# Editing a minibinder against a VOC domain-containing protein

The target, a VOC domain-containing protein from Enterobacterales: MFSYVMLGTNDLSTAIRFYDPLMELLGHPQAGRNEEGASWGTFCDNHTTGLCIGRPFNRQRAGIGNGTMVALNARSFEHIQQLHALALNLGGTDEGVPDHRPQYGQGFHSAYVRDPDGNKVAFVYYAGEG

The starting design, a 63-residue minibinder: SPVMVRLLVRSKEGKEFYLPLRAPSREDAETEAKSMAEKNGVTLLDYRPLREGERMSDYVVDN

The two are predicted to dock like this:
């Protein structure tokens, strides 16, 4: 579905310190970095699935689109707990503790953070019948 | 220098699993581990820095 999602940053080194360990824990290798941005995930040929963090192209400060959120798949509720705890340790802000949230779907588990630039990120897992 | 620390924790439901911690230094690991366990409402059972070649992704819980 998506090739990649781009999130803005005003401090690239701080953003990289935040996303490198989180993306490693999610199983998404760093794909590249330079003075303008960094990326994680798969970027080869016409087969891309990635997250990019970068300075805005228009050279204005990065802002938050109100109501925008990127949700990342986790492999279990405990994986959500691992990701959320690490994100807060890395300088993220809590926007919703790991919990079962059946109002969004049966077996839906999620946690929410804001990265150092204020971008909202979710970690989600859909528990099966098990 | 910063170090990844593996915390062994127990939830209120009695589940044991690992939490990852990036500590500013080895000397900070104990203080940071206790703080992380408290913030997450879990009991800290043990902690240690990751060994060379070890990844926190080795300790992901799958379902």
């Amino acid at each position: 579905m998506f090739s990649y999602v781009m999130l803005g940053t005003n401090d690239l080194s701080t953003a990289i310190r935040f996303y490198d360990p989180l993306m490693e824990l999610l199983g998404h290798p760093q794909a590249g970095r330079n003075e303008e941005g960094a990326s994680w995930g798969t970027f080869c040929d016409n087969h891309t699935t990635g997250l990019c963090i970068g300075r805005p192209f228009n050279r204005q400060r990065a802002g938050i689109g109100n109501g925008t959120m990127v949700a990342l798949n986790a492999r279990s509720f405990e994986h959500i707990q691992q990701l959320h705890a690490l994100a807060l340790n890395l300088g993220g802000t809590d926007e919703g503790v790991p919990d079962h949230r059946p109002q969004y779907g049966q077996g839906f588990h999620s946690a929410y953070v804001r990265d150092p630039d204020g971008n909202k990120v979710a970690f989600v897992y859909y528990a099966g019948e098990g | 220098s910063p170090v990844m620390v593996r915390l062994l924790v127990r939830s209120k439901e009695g589940k044991e699993f690992y939490l990852p911690l990036r500590a500013p230094s080895r000397e900070d690991a104990e203080t940071e581990a206790k703080s992380m366990a408290e913030k997450n409402g879990v009991t800290l059972l043990d902690y240690r820095p990751l060994r060379e070649g070890e990844r926190m992704s080795d300790y992901v819980v799958d379902n």

The site was mostly helical, comprising the target's Arg17 to Leu25 and, after the loop residues Arg75 and Ser76, Glu78 to Leu90. The binder laid its second strand, Lys15 to Arg22, along the latter stretch, while its C-terminal loop reached from the target's Glu24 across to Arg75 and Ser76. All structures and outcomes here were computed, and none was tested experimentally.

## P20Y/V61T

The first mutant, P20Y/V61T, was inferior to the starting design by the score. The binder's Pro20 had rested on the target's Gln82 and Leu86, and Val61 had lain against Glu78 with its backbone hydrogen-bonded to Ser76. Both edits introduced a hydroxyl group, which can be costly to bury. The mutant could not be placed reliably on the target, however, and neither edit could be singled out.

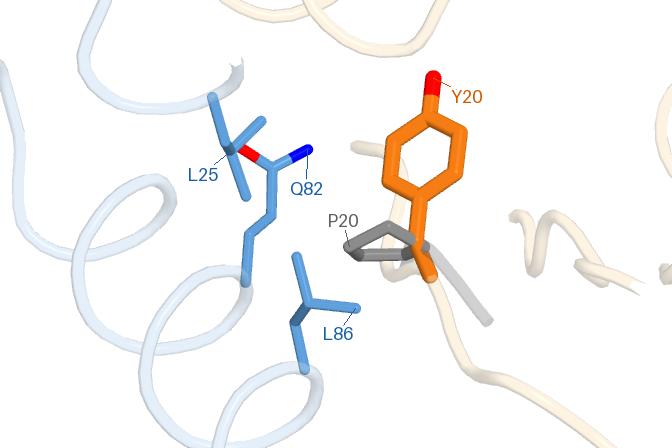
P20Y beside the target's Leu25, Gln82 and Leu86, with the old side chain gray, the new one orange and target residues blue. Each close-up shows one of several predicted models, with close polar atoms joined by dashes; the text counts only contacts that most of the models share.

## S57M

S57M was predicted to diminish binding. Ser57, in the binder's terminal loop, had made a hydrogen bond to the target's Glu24. Methionine is larger and has no hydroxyl to offer a carboxylate, a plausible cause, though the mutant's position was too uncertain to confirm it.

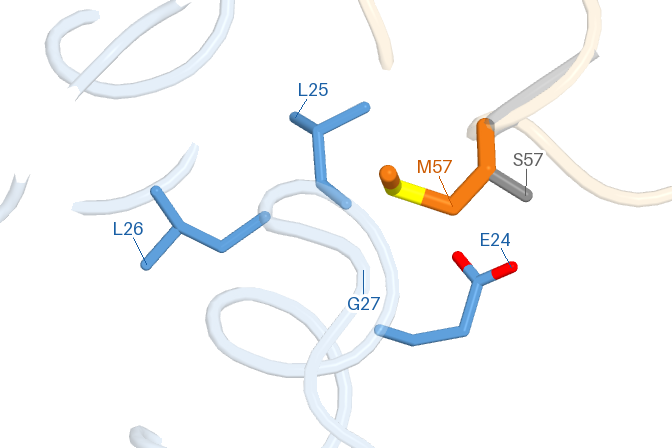
S57M overlaid on the earlier design's pose, near the target's Glu24, Leu25, Leu26 and Gly27.

## M56L

M56L had a large positive predicted effect. The loop's Met56 had only grazed the target's Leu25, whereas leucine settled against Pro21 and Glu24 and formed a backbone hydrogen bond to Glu24. Elsewhere, the binder's Leu21 met the target's Asn89, and the Val61 backbone bonded to Gln82. A branched, less flexible hydrophobic side chain probably seated the loop more firmly on the helix. This mutant became the best design so far.

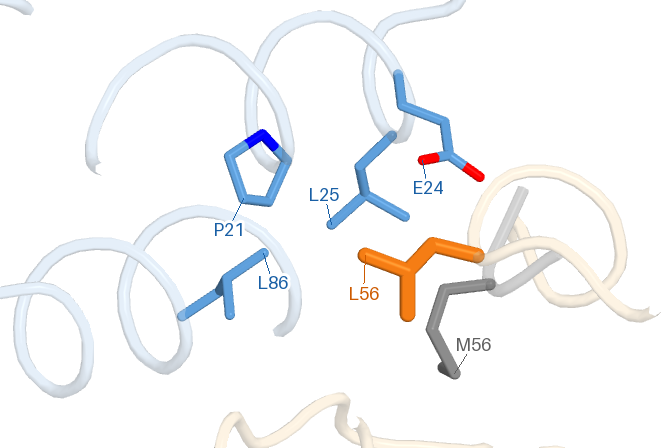
M56L with the target's Pro21, Glu24, Leu25 and Leu86.

## V61N

Added to the M56L design, V61N was far inferior by the score. Asparagine kept the backbone hydrogen bond to the target's Ser76 and the contact with Glu78, but lost the bond to Gln82. The binder's Leu56 also stopped packing against Glu24, as did Asp62 against Arg75. Valine favors an extended backbone and may have held the loop in a shape that asparagine did not sustain.

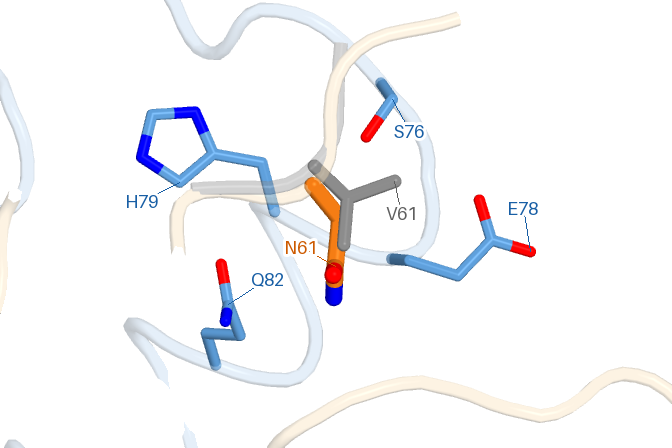
V61N among the target's Ser76, Glu78, His79 and Gln82.

## P20T

P20T was predicted to diminish binding sharply, and no dependable arrangement of the complex emerged. The binder's proline had presented a nonpolar ring to the target's Gln82 and Leu86. Threonine, small and partly polar, was presumably a poor partner for the leucine.

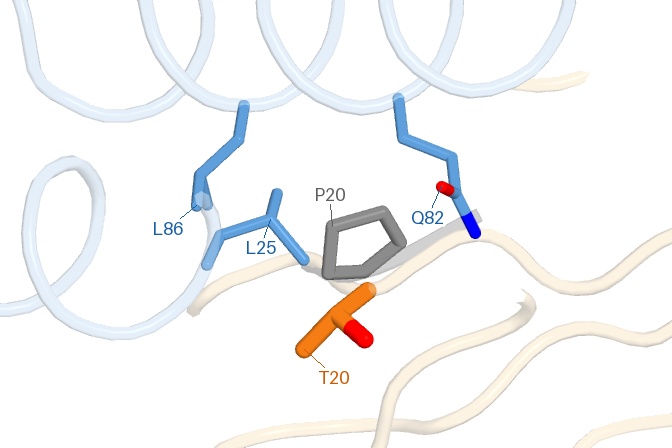
P20T superimposed on the earlier pose, with the target's Leu25, Gln82 and Leu86.

## L19E/L56V

The predicted effect of L19E/L56V was strongly negative. The binder's Leu19 had leaned on the target's Gln82, and Leu56 on Pro21 and Glu24. Glutamate put a charge in place of a hydrophobic strand residue, while valine shortened the loop's reach toward the helix. Either could have hurt, and with the docking uncertain, their contributions could not be separated.

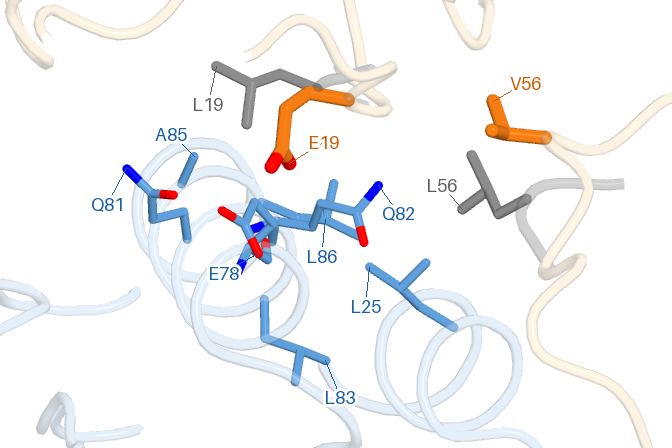
L19E/L56V laid onto the earlier pose, with target residues including Leu25, Glu78, Gln82 and Leu86.

## P20F/R55K

P20F/R55K was predicted to boost binding greatly. Where the binder's proline had touched the target's Gln82 and Leu86, phenylalanine spanned Leu25 and Leu86, linking the two helical stretches. Met4, on the binder's first strand, also gained contacts with the target's Pro21 and Leu86. Position 55 merely brushed Glu24, whether arginine or lysine.

The contacts pointed to the aromatic ring covering a hydrophobic patch, although neither edit was tested alone. The earlier tyrosine mutant might have suffered from its extra hydroxyl, but it also carried V61T and lacked Leu56. Both new edits joined M56L in the best design so far.

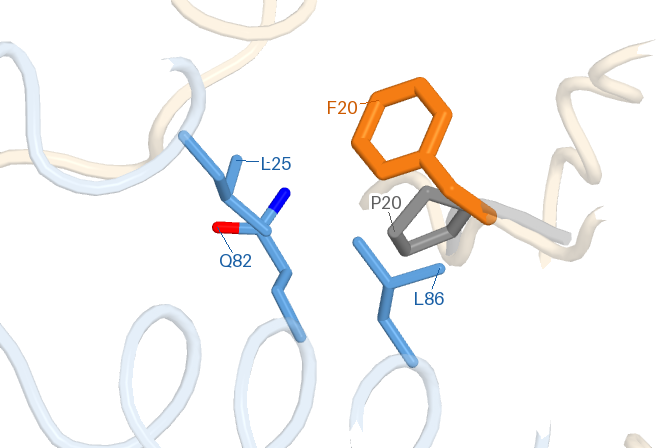
P20F against the target's Leu25, Gln82 and Leu86.

## L56Q

By the score, L56Q fell far below the best design so far, in which the binder's Leu56 lay against the target's Pro21, Glu24 and Leu25. Glutamine retained the Leu25 contact and the backbone bond to Glu24, and hydrogen-bonded to the Pro21 backbone. It gave up the packing on Pro21 and Glu24, though, and the binder's Val61 lost its bond to Gln82. The new polar contact apparently did not repay the loss of nonpolar packing.

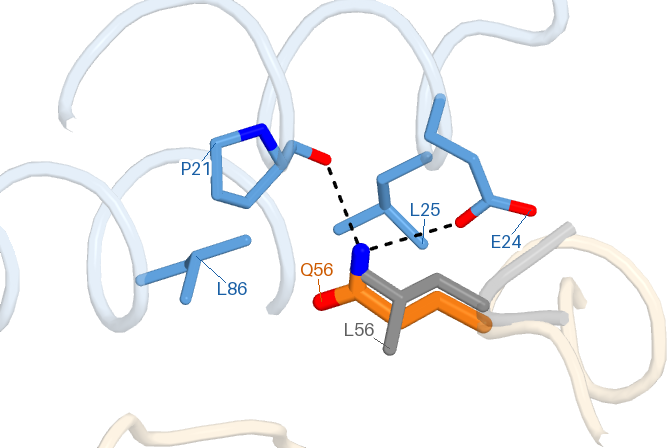
L56Q facing the target's Pro21, Glu24, Leu25 and Leu86.

## L21V/V60L

A large negative effect was predicted for L21V/V60L. The binder's residue 21 still touched the target's Asn89, but residue 60 moved from Leu25 and His79 to Leu26 and Arg75. New backbone hydrogen bonds joined the binder's Ser57 to Glu24 and Val61 to Arg75. In exchange, Tyr59 lost its bond to Gln82, and Val61 parted from Ser76 and Glu78. The longer side chain at 60 seemed to have displaced the loop, though L21V may also have contributed.

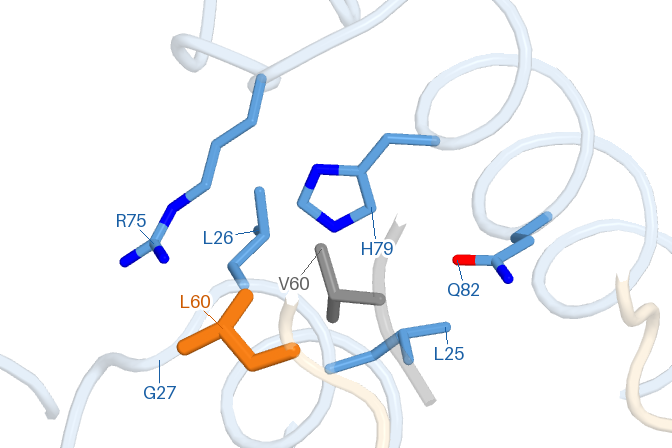
V60L with the target's Leu25, Leu26, Gly27, Arg75, His79 and Gln82.

## L21F

L21F was inferior by the score. Phenylalanine sat against the target's Asn89 as the binder's leucine had, and no other contact changed. The larger ring found no new partner, but the contacts did not explain the decline.

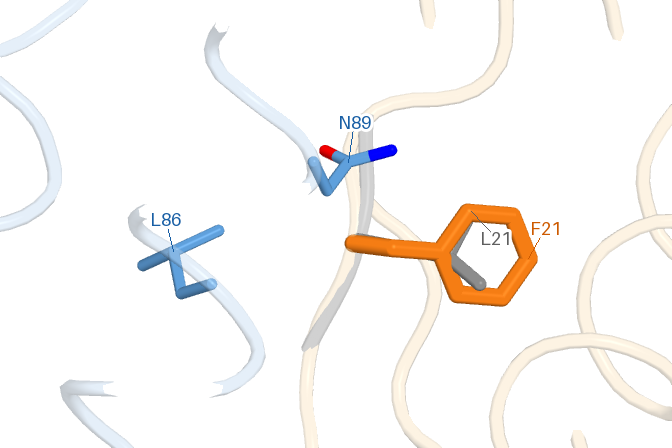
L21F next to the target's Leu86 and Asn89.

## L56F

L56F was predicted to diminish binding substantially. Phenylalanine preserved leucine's contacts with the target's Pro21, Glu24 and Leu25, including the backbone hydrogen bond. The losses fell on its neighbors: the binder's Met4 came off Pro21 and Leu86, and Val60 came off Leu25. The rigid ring probably crowded a patch that several binder side chains had to share.

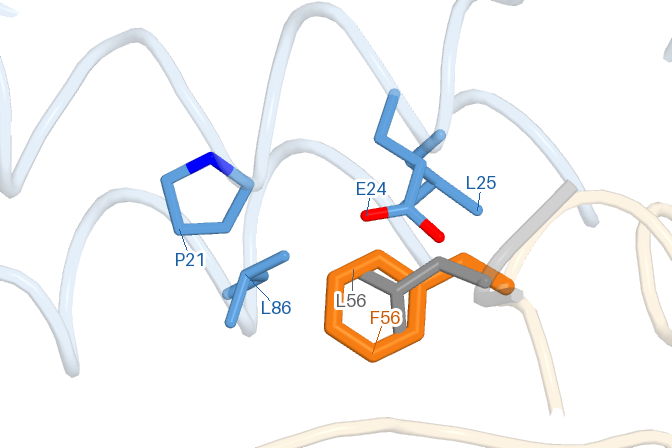
L56F beside the target's Pro21, Glu24, Leu25 and Leu86.

## L56V/V60L

The mutant L56V/V60L was markedly inferior by the score. Val56 held on to the target's Glu24 and Leu25 but no longer reached Pro21, and Leu60 traded His79 for Leu26. The binder's Leu19 picked up Gln81, Ser57 met Glu24, and the Val61 backbone bonded to Arg75.

Once again, Tyr59 lost its bond to the target's Gln82 and Val61 left Ser76 and Glu78. Seeing this rearrangement in both mutants carrying V60L suggested that the leucine caused it, although the shorter residue at 56 could have added to the penalty.

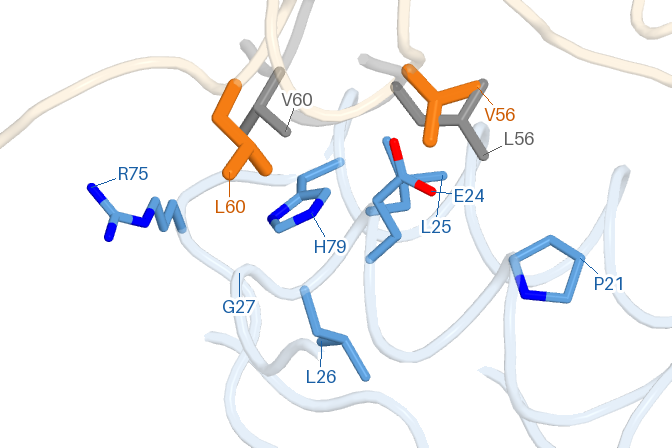
L56V/V60L with target residues including Pro21, Glu24, Leu25, Leu26, Arg75 and His79.

## L19Y/K55M

L19Y/K55M left predicted binding essentially unchanged, and the edits were not kept. On the binder's strand, tyrosine extended leucine's contact with the target's Gln82 to Gln81 and Ala85. In the loop, methionine lay against Glu24, which lysine had hardly reached. The added contact brought no net gain, perhaps because it involved largely polar surface, or because the two edits offset each other.

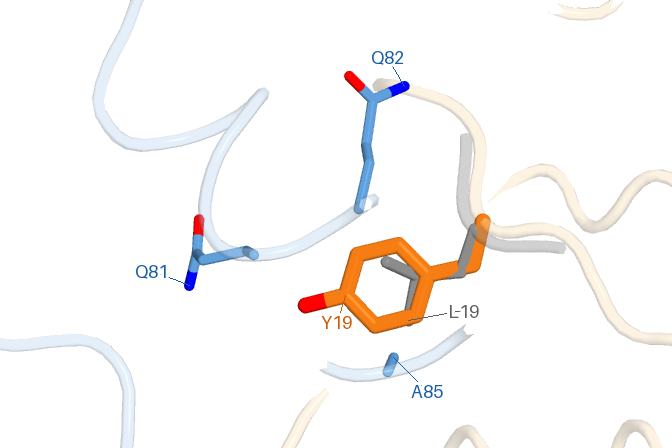
L19Y over the target's Gln81, Gln82 and Ala85.

## L56M

L56M was about level with the best design so far by the score, and leucine stayed. Methionine kept the contacts with the target's Pro21, Glu24 and Leu25 and also reached Leu86. The binder's Val61 gained packing on Ser76 but lost its bond to Gln82, and Val60 slipped off Leu25.

Methionine had been far inferior to leucine here before P20F/R55K was introduced. Phe20 may have supplied a neighboring surface against which the flexible side chain could settle, so the value of a residue seemed to depend on its surroundings.

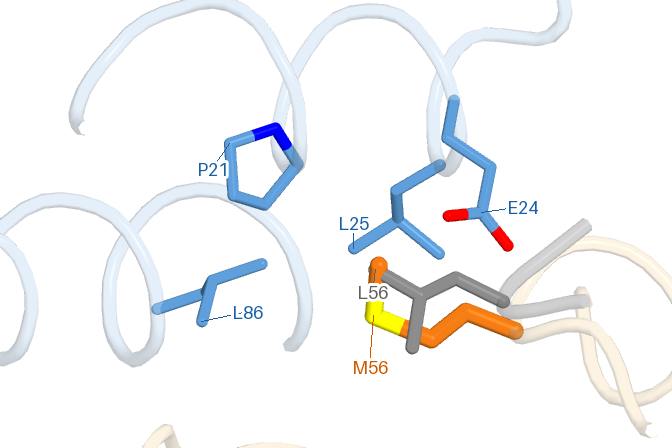
L56M among the target's Pro21, Glu24, Leu25 and Leu86.

## R22E

For R22E, the predicted effect was large and negative. The binder's Arg22 had lain against the target's Leu90, with a backbone hydrogen bond to Asn89. In the starting design it had also been close to the target's Arg17, so reversing the charge might have looked attractive. The mutant had no trustworthy placement, leaving the cause open, but glutamate's shorter nonpolar stem may have covered Leu90 less well.

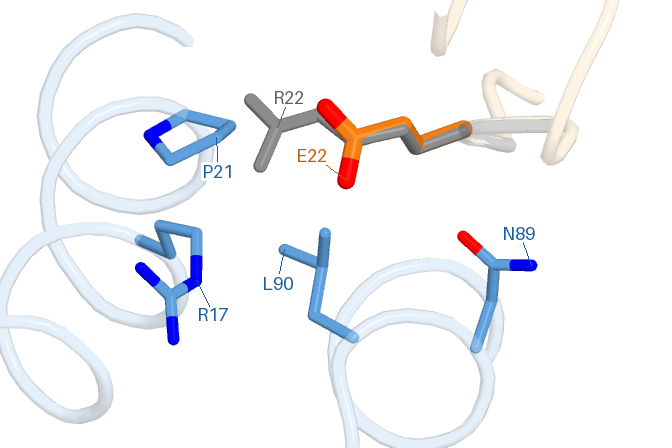
R22E overlaid on the earlier pose, near the target's Arg17, Pro21, Asn89 and Leu90.

## L56H

L56H was predicted to diminish binding severely, and the binder's location on the target became uncertain. Histidine put a rigid, polar ring where leucine had fitted against the target's Pro21, Glu24 and Leu25. It plausibly combined the drawbacks of glutamine and phenylalanine at this position.

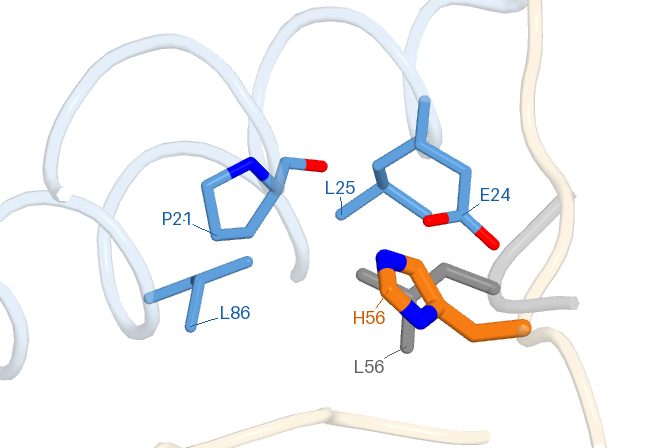
L56H superimposed on the earlier pose, with the target's Pro21, Glu24, Leu25 and Leu86.

## E54R

E54R proved far inferior by the score. The binder's Glu54 had only skimmed the target's Glu24, and arginine, despite its complementary charge, found no lasting partner on the target. The binder shifted, separating Met4 from Leu86 and Val61 from Glu78 and Gln82. The effect may have been indirect, through the conformation of the loop.

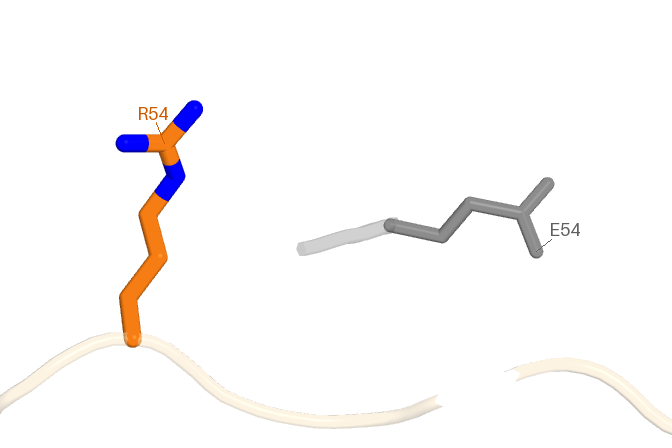
E54R with the old binder laid onto the new pose, where no target residue is near enough to be drawn.

## K15L/F17L

K15L/F17L had a negative predicted effect. The binder's Lys15 had formed a salt bridge with the target's Glu78, which leucine scarcely touched, while Leu17 kept phenylalanine's contacts with Glu78 and Gln81. Farther away, Met4 left Leu86, Leu56 left Leu25 and Tyr59 lost its bond to Gln82, although Ser57 bonded to Glu24 and Val60 met Gly27. The missing salt bridge was a likely contributor, but the two edits were not separated.

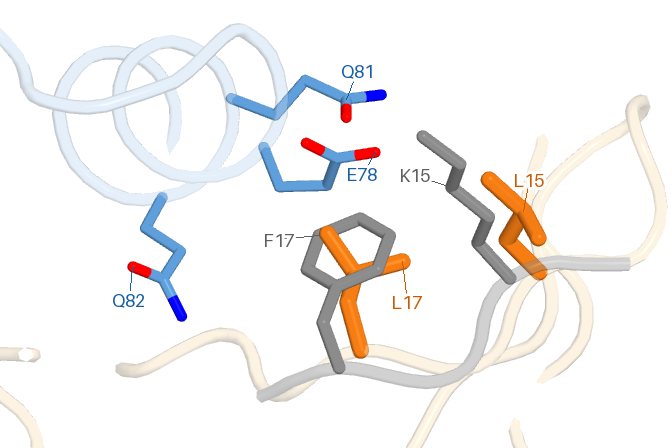
K15L/F17L alongside the target's Glu78, Gln81 and Gln82.

## The final design: P20F/R55K/M56L

The best design overall carried P20F/R55K/M56L: SPVMVRLLVRSKEGKEFYLFLRAPSREDAETEAKSMAEKNGVTLLDYRPLREGEKLSDYVVDN

It was far superior to the starting design by the score, and its interface was predicted with confidence.

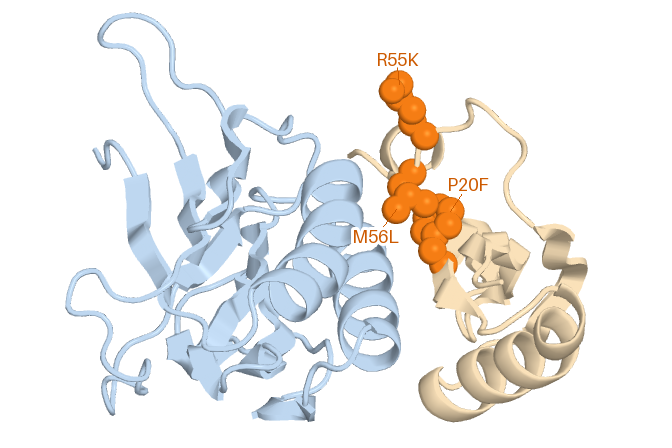
The whole final complex, with the target pale blue, the binder pale orange and the side chains that differ from the start as orange spheres.

## What this target wants from a binder

The predictions favored well-fitted hydrophobic cover over the target's Pro21, Leu25 and Leu86, supplied by the binder's Met4, Phe20, Leu56 and Val60. Phenylalanine, introduced together with Lys55, suited position 20, where threonine fared badly. Position 56 favored leucine, or methionine once Phe20 and Lys55 were present, and disfavored polar side chains and rings.

Around that patch, the favored design made backbone hydrogen bonds from Tyr18, Tyr59 and Val61 to the target's Gln82, from Arg22 to Asn89, from Leu56 to Glu24 and from Val61 to Ser76. Valines at 60 and 61 appeared to keep the terminal loop aligned, and leucine was preferred over phenylalanine at 21. Salt bridges joined the binder's Lys15 to the target's Glu78 and Asp62 to Arg75, though neither was tested in isolation.

The predictions argued against methionine at 57 and against reversing the charge at 22 or 54, even where a nearby target charge seemed to invite it. Extra bulk or a new hydrogen bond was no assurance of improvement, particularly when it came at the expense of neighboring contacts.